# Substitutions in a nanobody designed against a Streptomyces chitinase

The starting design is a 118-residue nanobody with no reliably predicted position on its target, a Streptomyces chitinase. All structures and binding effects described here are computed, not measured.

Target sequence: HAGFGRRSGETHQRRRWQSAPGRPYKAAGDALGLNLLGNPWLVQNDSAVAWKTALWYWNTQKGPGSMTGHNAMVTGAGFGHTIRSINGSLECDGRNPAQVQSRVTAYQRFVQILGTSAGGNLYC

Starting nanobody: QVQLQESGGGLVQAGGSLRLSCAASGSTSGIFGEGWYRQAPGKEREFVAAIFWDGSTDYADSVKGRFTISRDNAKNTVYLQMNSLKPEDTAVYYCAVLRLGYTAESYWGQGTQVTVSS

The two are predicted to dock like this:
């Protein structure tokens, strides 16, 4: 984290990337200097844009969840919170348990490959 | 794997109204919202309206106050109510799935023609 020095008590560097309720394409575009809402094909056709928007979302957006995917993992709240952030309104709370299971299964395989623990709270 | 089917286009006199429908089927993974775009002959495709997972909406300035986007979650269908239509609204209207991050699949339907006569 640490761009041009630390600012006590605030996350000034993260203000460019703070969560914006609604209009996720506009917020992502503003953060990346692109008109994504007007040109949604950039997310589809430009791999750098696709990865930057994914990373922006992971680090800044709660979506339908209570926390970002980043915060879910670094605080130990559990992989299920990441699912809720990404697509919780369509998958969590019994809405699509097969899709949730698919994400959990992939996560468990990846943590084995990386040699680390899956932690708790894997489901939503 | 999301499939989109637009309907509701047609010929209408200026000042008239139309309601477009976009029915979605297939995989719902990774969808943040739906939008409407339009393309007039010889022009680039342009944004019209979007509705997001939380119900919030956004509109192009040229349609604000005249068009309303809405979603029926039970039918997995998004609507575009178009009022006070003008000849410059003539275009093929496309429904789109709005995602962030990589996707290998097309987001677009086949489109529905809207023609506004003076």
């Amino acid at each position: 984290h640490a761009g041009f020095g630390r600012r006590s008590g605030e996350t000034h560097q993260r203000r460019r990337w703070q969560s914006a309720p609604g209009r996720p394409y506009k917020a992502a575009g503003d953060a990346l200097g692109l008109n994504l809402l007007g040109n949604p094909w950039l997310v589809q056709n430009d791999s750098a844009v696709a990865w930057k928007t994914a990373l922006w979302y992971w680090n800044t957006q709660k979506g339908p969840g209570s926390m970002t995917g980043h915060n879910a993992m670094v605080t130990g709240a559990g992989f299920g919170h990441t699912i809720r952030s990404i697509n919780g309104s369509l998958e969590c709370d019994g809405r699509n348990p097969a899709q949730v299971q698919s994400r959990v299964t992939a996560y468990q395989r990846f943590v084995q490959i990386l040699g680390t623990s899956a932690g708790g709270n894997l489901y939503c | 794997q999301v499939q989109l089917q637009e309907s509701g286009g047609g010929l209408v006199q200026a000042g008239g109204s139309l309601r477009l429908s976009c029915a979605a089927s297939g995989s719902t993974s990774g969808i943040f919202g739906e939008g409407w775009y339009r393309q007039a002959p010889g022009k680039e495709r342009e944004f019209v309206a979007a509705i997001f997972w939380d119900g919030s909406t956004d509109y192009a300035d040229s349609v604000k106050g005249r068009f309303t986007i809405s979603r029926d979650n039970a039918k997995n269908t998004v609507y575009l109510q178009m009022n006070s239509l003008k000849p410059e609204d003539t275009a093929v209207y496309y429904c789109a799935v709005l995602r962030l991050g990589y996707t290998a699949e097309s987001y677009w339907g086949q489109g529905t023609q809207v023609t506004v006569s003076s």

Residues are numbered sequentially along each chain, not by an antibody scheme. CDR1, CDR2 and CDR3 are the binder's recognition loops. Each mutant is built from and compared with the parent sequence, the best design so far.

## 1. G30K

When G30K is modeled, the complex is destabilized, and the starting design remains the parent sequence. A flexible CDR1 glycine becomes a long, positively charged lysine. Neither version docks convincingly, so contacts cannot explain the difference.

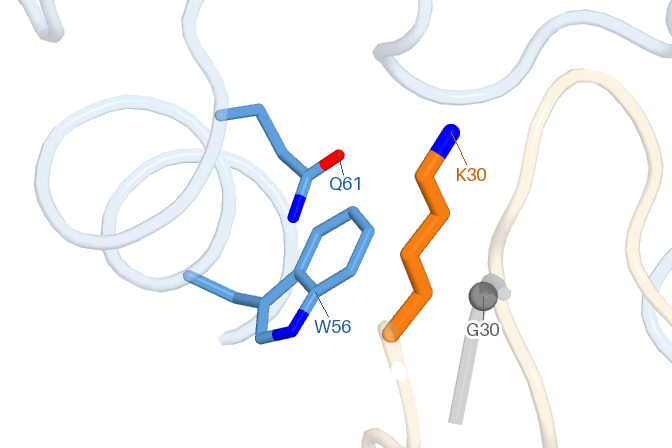
G30K near target Trp56 and Gln61, with the old side chain gray, the new one orange and target residues blue. These views use one predicted model apiece and draw its polar contacts as dashes; only those that persist from model to model count as bonds in the text.

## 2. F52S

The predicted outcome of F52S is a more stable complex, and the substitution is kept. The binder now takes a defined position, with Ser52 in CDR2 just brushing target Arg23 and Pro24. Since serine makes so little contact, the benefit may come from removing a bulky ring that obstructs this approach.

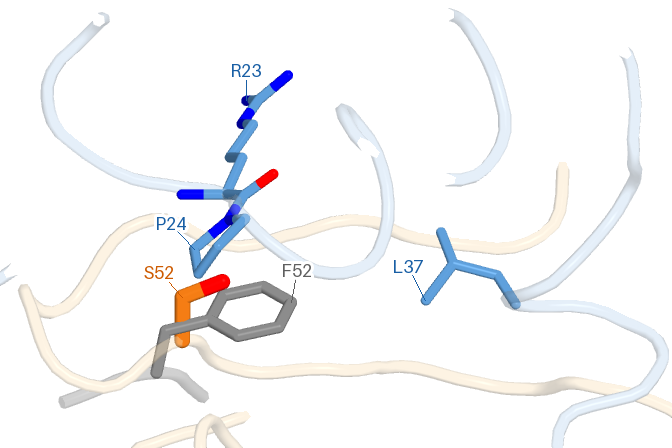
F52S with target Arg23, Pro24 and Leu37.

## 3. S106A

Per the model, S106A probably leaves recognition of the target intact, and the parent sequence stands. Ser106 in CDR3 rests against target Gln44. Alanine keeps that contact, adds a backbone hydrogen bond to it and reaches target Val43.

The binder also shifts. Its Ser29 and Phe32 meet target Asn87 and Thr53, and its Tyr37 hydrogen-bonds to target Tyr25, while its Trp53, Asp54 and Leu100 each give up a contact. These gains and losses appear to cancel.

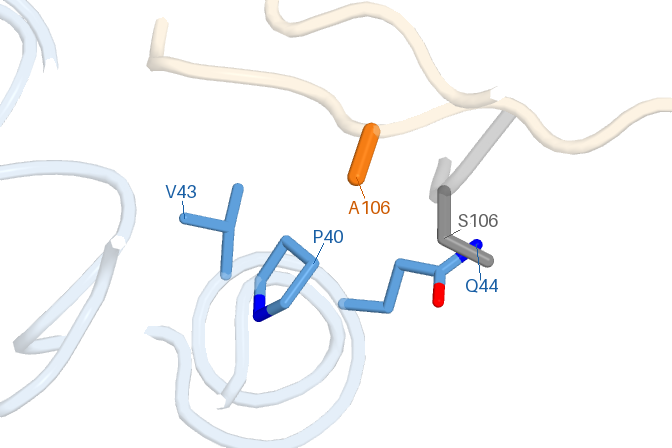
S106A with target Pro40, Val43 and Gln44.

## 4. T57I+L98K

Modeling T57I+L98K strongly destabilizes the complex, leaving no dependable placement, and both are dropped. In the parent sequence, Thr57 in CDR2 hydrogen-bonds through its backbone to target Arg23, and Leu98 in CDR3 lies against target Tyr25. Burying lysine's charge in a nonpolar contact could be costly, but the isoleucine's effect cannot be separated.

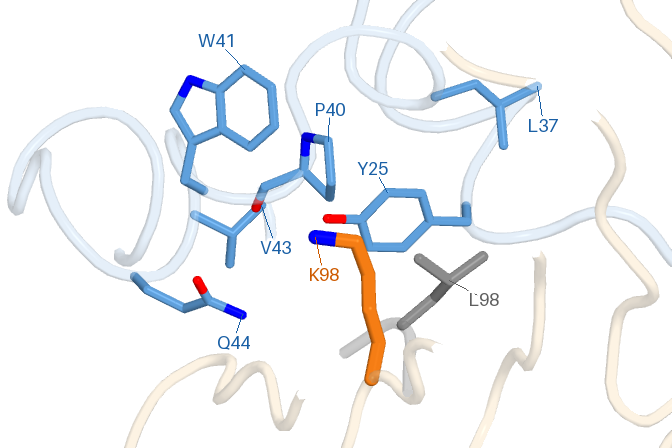
L98K with target Tyr25, Leu37, Pro40 and Val43.

## 5. L100I+S106A

The computed outcome of L100I+S106A is a stabilized complex, and both join the parent sequence. Leu100 in CDR3 touches target Pro24, Tyr25, Ala28, Thr53 and Trp56. Isoleucine, which branches closer to the backbone, sits instead against target Ala54 and Tyr57. Binder Ala106 again makes its backbone hydrogen bond to target Gln44.

The binder shifts, gaining the Ser29, Phe32 and Tyr37 contacts seen in mutant 3 and losing others at Asp54, Gly101 and Tyr102. Because S106A alone is neutral, the gain seems to require Ile100, whose shape may suit this target helix, perhaps with help from Ala106.

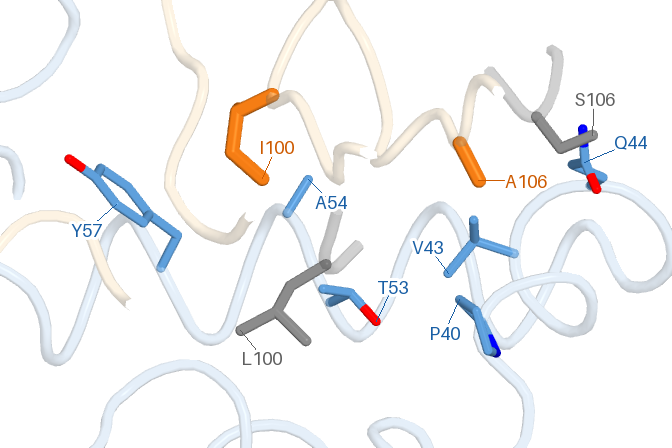
L100I+S106A with target Val43, Gln44, Ala54 and Tyr57.

## 6. G33L+Y102K

According to the model, G33L+Y102K probably impairs recognition severely, and the pair is discarded. Beforehand, Gly33 in CDR1 only grazes target Tyr25, and Tyr102 in CDR3 grazes target Trp51 and Ala54. With added bulk at one site and a charge at the other, no clear binding mode emerges. Such light contacts do not reveal which substitution is responsible.

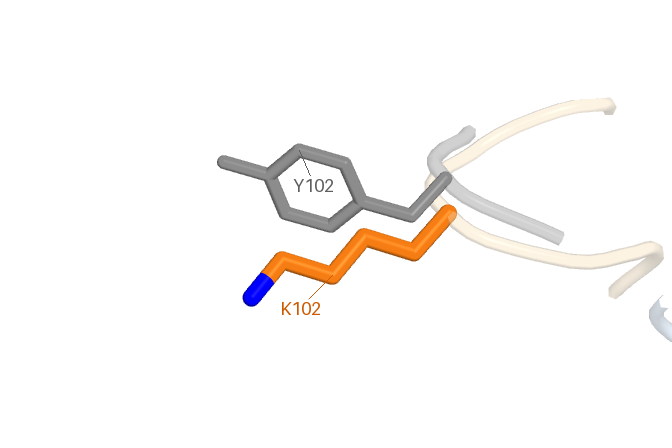
Y102K, with no target residue close enough to be drawn.

## 7. S29L

When S29L is modeled, the complex is greatly destabilized, so the parent sequence stays. Ser29 in CDR1 lies against Asn87 in a target loop. With the larger, nonpolar leucine in this background, the binder cannot be placed reliably, a loss that the original contact does little to explain.

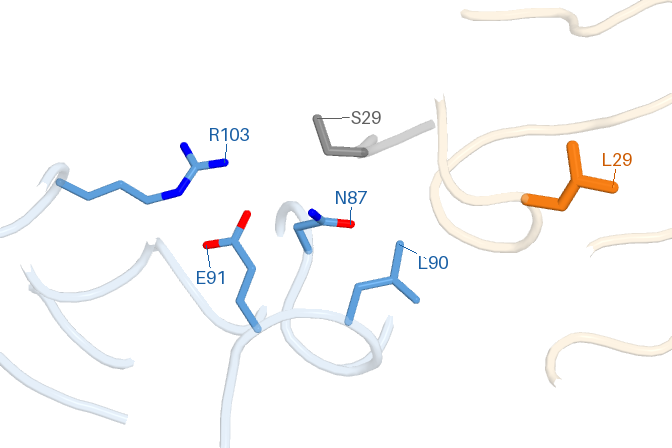
S29L with target Asn87, Leu90 and Glu91.

## 8. F32M+D58E+T103Y

The predicted outcome of F32M+D58E+T103Y is a less stable complex, and none is retained. Binder Phe32 covers target Thr53 and Tyr57, whereas methionine reaches only Tyr57. In CDR2, Glu58 preserves aspartate's salt bridge to target Arg23 and contact with Leu37, adding target Lys26. In CDR3, Tyr103 touches target Ala50 and Trp51 just as threonine does.

Although framework Arg45 also gains target Trp41, the extra contacts bring no net benefit. Losing the flat aromatic ring at position 32 is a plausible cause, but it is not tested alone.

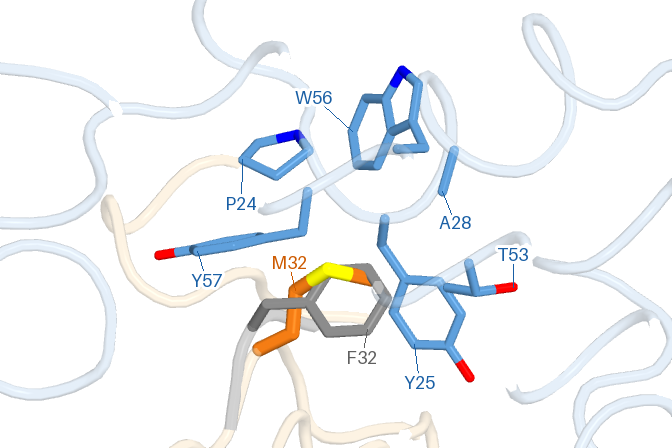
F32M with target Pro24, Tyr25, Thr53 and Tyr57.

## 9. G33Y

Per the model, G33Y probably impairs recognition, and it is set aside. Where glycine hardly reaches target Tyr25, tyrosine presses against both Tyr25 and Leu37. However, binder Phe32 loses target Thr53, and target Tyr25 loses its hydrogen bond with binder Tyr37 and its contact with binder Ala50. The large, rigid ring may displace its neighbors.

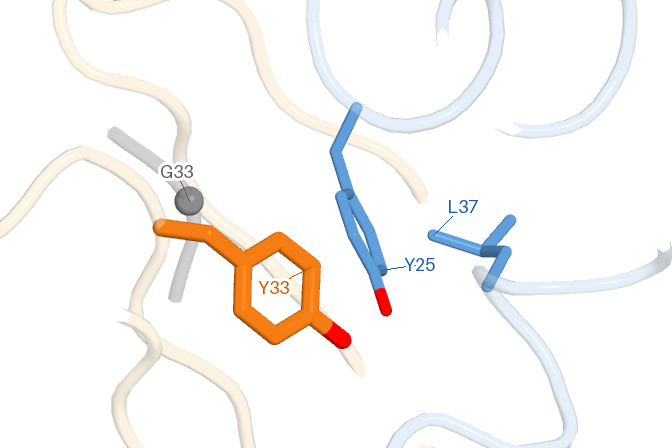
G33Y with target Tyr25 and Leu37.

## 10. I51D+D58E

With I51D+D58E modeled, the complex is destabilized, and neither is kept. Position 51 in CDR2 only skims target Tyr25 before and after. Binder Glu58 again holds target Arg23 and Leu37 and adds Lys26, while binder Phe32 loses target Thr53. Isoleucine at position 51 usually faces a nanobody's core, so a charge could unsettle the loop, though D58E may also contribute.

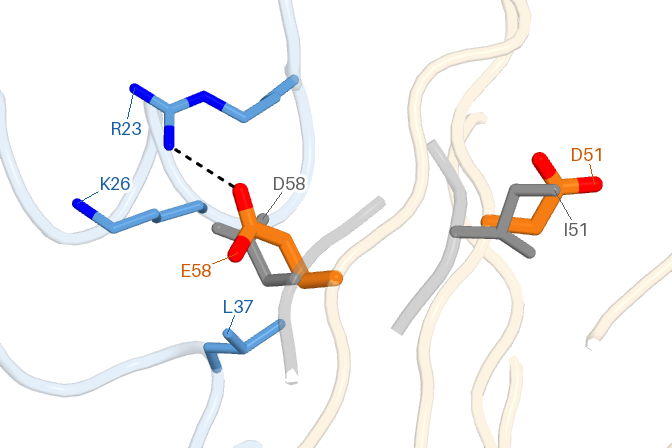
I51D+D58E with target Arg23, Lys26 and Leu37.

## 11. W53F+I100L+A106E

The computed outcome of W53F+I100L+A106E is a much less stable complex with no trustworthy arrangement, and the parent sequence stands. There, binder Trp53 touches target Pro24 and Gly63, Ile100 meets target Ala54 and Tyr57, and Ala106 sits against target Gln44. The mutant shrinks a CDR2 ring, reverses L100I and puts a charge at a close contact, any of which could matter.

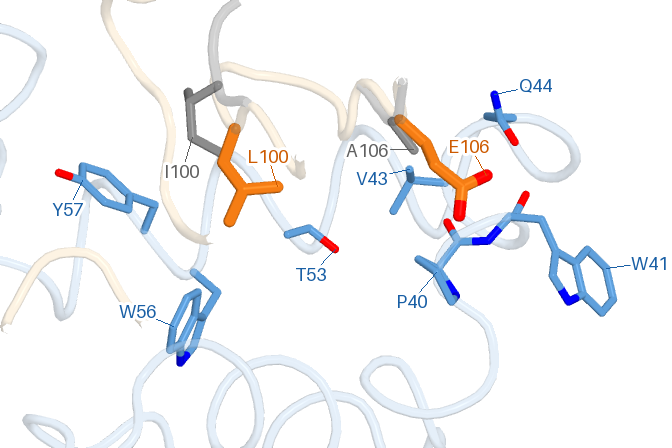
I100L+A106E with target Val43, Gln44, Thr53 and Tyr57.

## 12. G33L

The model suggests that G33L leaves recognition about the same, so it is not adopted here. Leucine reaches target Tyr25 and Leu37. Binder Gly30 and Thr57 gain backbone hydrogen bonds to target Ile86 and Arg23, and binder Phe32 gains target Pro24. In exchange, binder Tyr37 and Ser52 lose hydrogen bonds to target Tyr25, and Ser52 leaves target Pro24.

Position 33 thus accommodates leucine better than tyrosine. This also implicates Y102K, alone or in combination, in the loss seen in mutant 6.

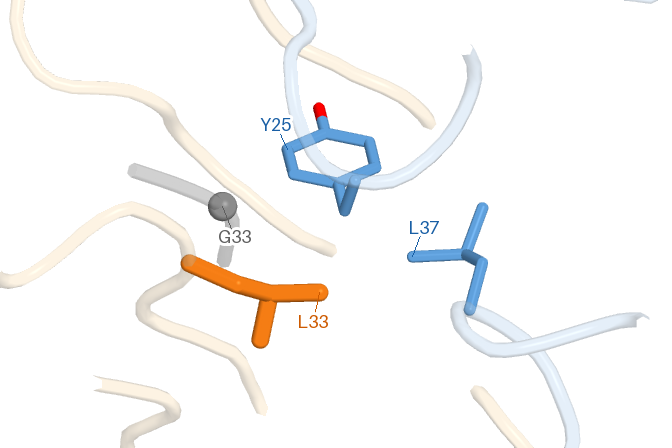
G33L with target Tyr25 and Leu37.

## 13. S29L+D58F+L98W

When S29L+D58F+L98W is modeled, the complex is sharply destabilized and its geometry becomes uncertain, so all are dropped. Phenylalanine cannot reproduce binder Asp58's salt bridge to target Arg23, and tryptophan may crowd the space Leu98 occupies against target Tyr25 and Val43. Yet S29L, beside target Asn87, is already very damaging alone in this parent sequence, so neither idea is established.

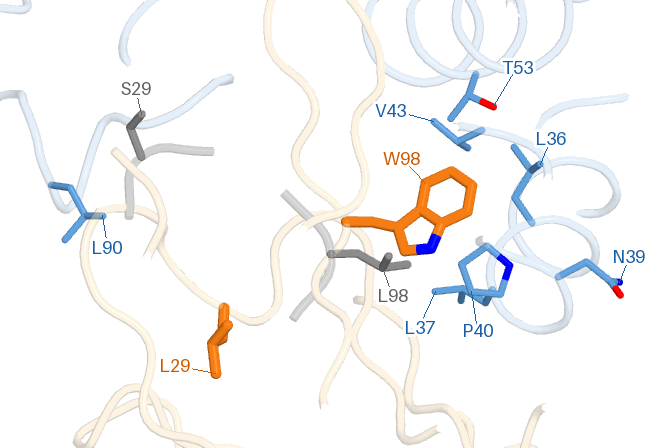
S29L+L98W with target Leu37, Pro40, Val43 and Leu90.

## 14. F32D+D54S

The predicted outcome of F32D+D54S is strong destabilization with no settled docking, and the pair is rejected. In the parent sequence, Phe32 lies on target Thr53 and Tyr57, and Asp54 in CDR2 touches target Pro24. A small, charged aspartate is probably a poor replacement for an aromatic ring against that helix, although D54S may share the blame.

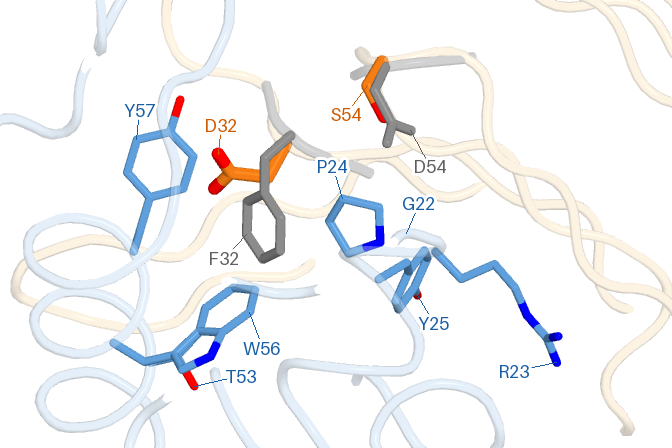
F32D+D54S with target Pro24, Thr53 and Tyr57.

## 15. S29L+G33L+E34D

Per the model, S29L+G33L+E34D probably enhances recognition greatly, and all three CDR1 substitutions enter the parent sequence. Leu29 hydrogen-bonds through its backbone to target Asn87, which serine simply rests against. Leu33 makes fuller contact with target Tyr25 than glycine does. Glu34 grazes that tyrosine, while the shorter Asp34 has no consistent target contact.

Elsewhere, binder Thr28 and Asp58 gain hydrogen bonds to target Glu91 and Tyr25, and Phe32 reaches target Pro24. Binder Tyr37 and Ser52 lose their bonds to Tyr25, and Asp54 leaves Pro24.

Alone, S29L is very unfavorable and G33L neutral, while E34D is untested. The substitutions may reshape the loop together, which shows why a single mutant cannot settle a residue's value.

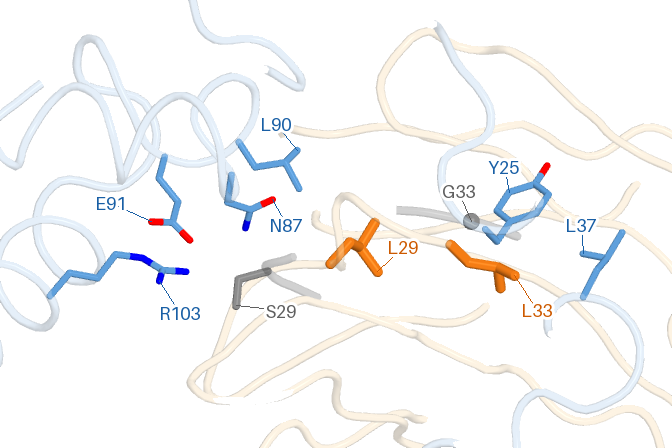
S29L+G33L with target Tyr25, Leu37, Asn87 and Glu91.

## 16. G30R+I31L

Modeling G30R+I31L destabilizes the complex, and neither is carried forward. Binder Gly30 only brushes target Asn87, whereas arginine hydrogen-bonds to target Tyr57, Ile86 and Asn87 and lies against Pro64 and Leu90. Binder Leu31 loses isoleucine's faint contact with target Ile86 and Asn87.

Binder Tyr37, Ser52 and Ile100 gain contacts too, but Thr28, Phe32 and Trp53 lose theirs with target Glu91, Thr53 and Pro64, respectively. The new interactions may come at the expense of a better overall fit.

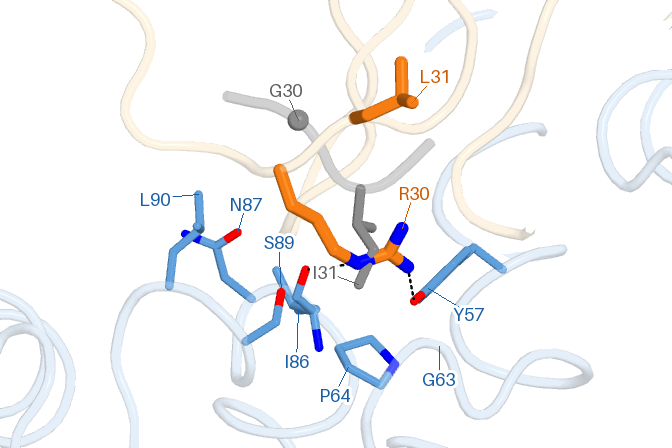
G30R+I31L with target Tyr57, Pro64, Ile86, Asn87 and Leu90.

## 17. A106T

The computed outcome of A106T is a far less stable complex, so alanine stays. Threonine keeps the interactions with target Gln44 and adds a hydrogen bond to the backbone of target Pro40, while binder Asp54 regains target Pro24. However, binder Thr28, Phe32 and Trp53 lose the same contacts as in mutant 16. Since serine and alanine perform alike in mutant 3, threonine's branched bulk is a likelier culprit than its hydroxyl, perhaps by tilting the binder.

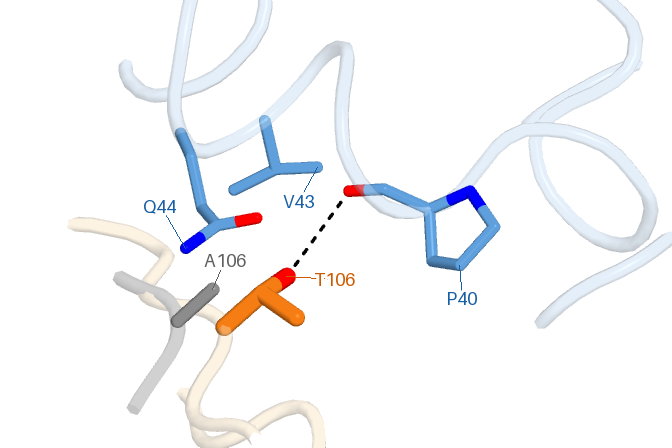
A106T with target Pro40, Val43 and Gln44.

## The final design and what this target wants

The best design is mutant 15, carrying S29L+G33L+E34D+F52S+L100I+S106A. It is predicted to bind far better than the starting design, with moderate confidence in its interface.

Final nanobody: QVQLQESGGGLVQAGGSLRLSCAASGSTLGIFLDGWYRQAPGKEREFVAAISWDGSTDYADSVKGRFTISRDNAKNTVYLQMNSLKPEDTAVYYCAVLRIGYTAEAYWGQGTQVTVSS

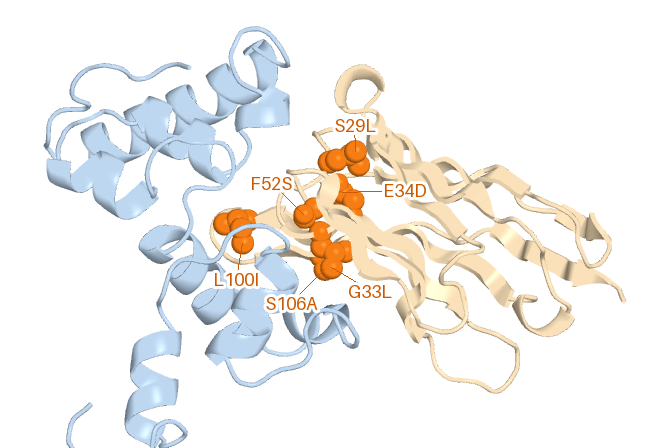
The final complex, with the target pale blue, the binder pale orange and side chains that differ from the start as orange spheres.

The predictions favor nonpolar side chains against the target's helices. Aromatic Phe32 spans target Pro24, Tyr25, Ala28, Thr53 and Tyr57. Binder Leu33 meets target Tyr25, Ile100 meets target Tyr57, and Leu98 covers target Pro40 and Val43. Binder Thr103 and Ala104 lie by target Ala50, while framework Tyr37, Phe47 and Trp108 extend the interface over target Leu37, Pro40 and Trp41.

Polar interactions complete the fit, with an acidic binder residue at 58 pairing with target Arg23 and binder Thr28 bonding to target Glu91. Small residues are favored at binder positions 52 and 106, beside target Arg23 and Gln44. In CDR1, Leu29, Leu33 and Asp34 are favored as a set.

The predictions argue against phenylalanine at binder position 52, tyrosine at 33, threonine at 106 and Leu29 without its partners. More tentatively, since the evidence comes mostly from combined substitutions, they favor keeping charges away from positions 30, 32, 51, 98, 102 and 106, and avoiding new contacts that displace the existing ones at binder Thr28, Phe32 and Trp53.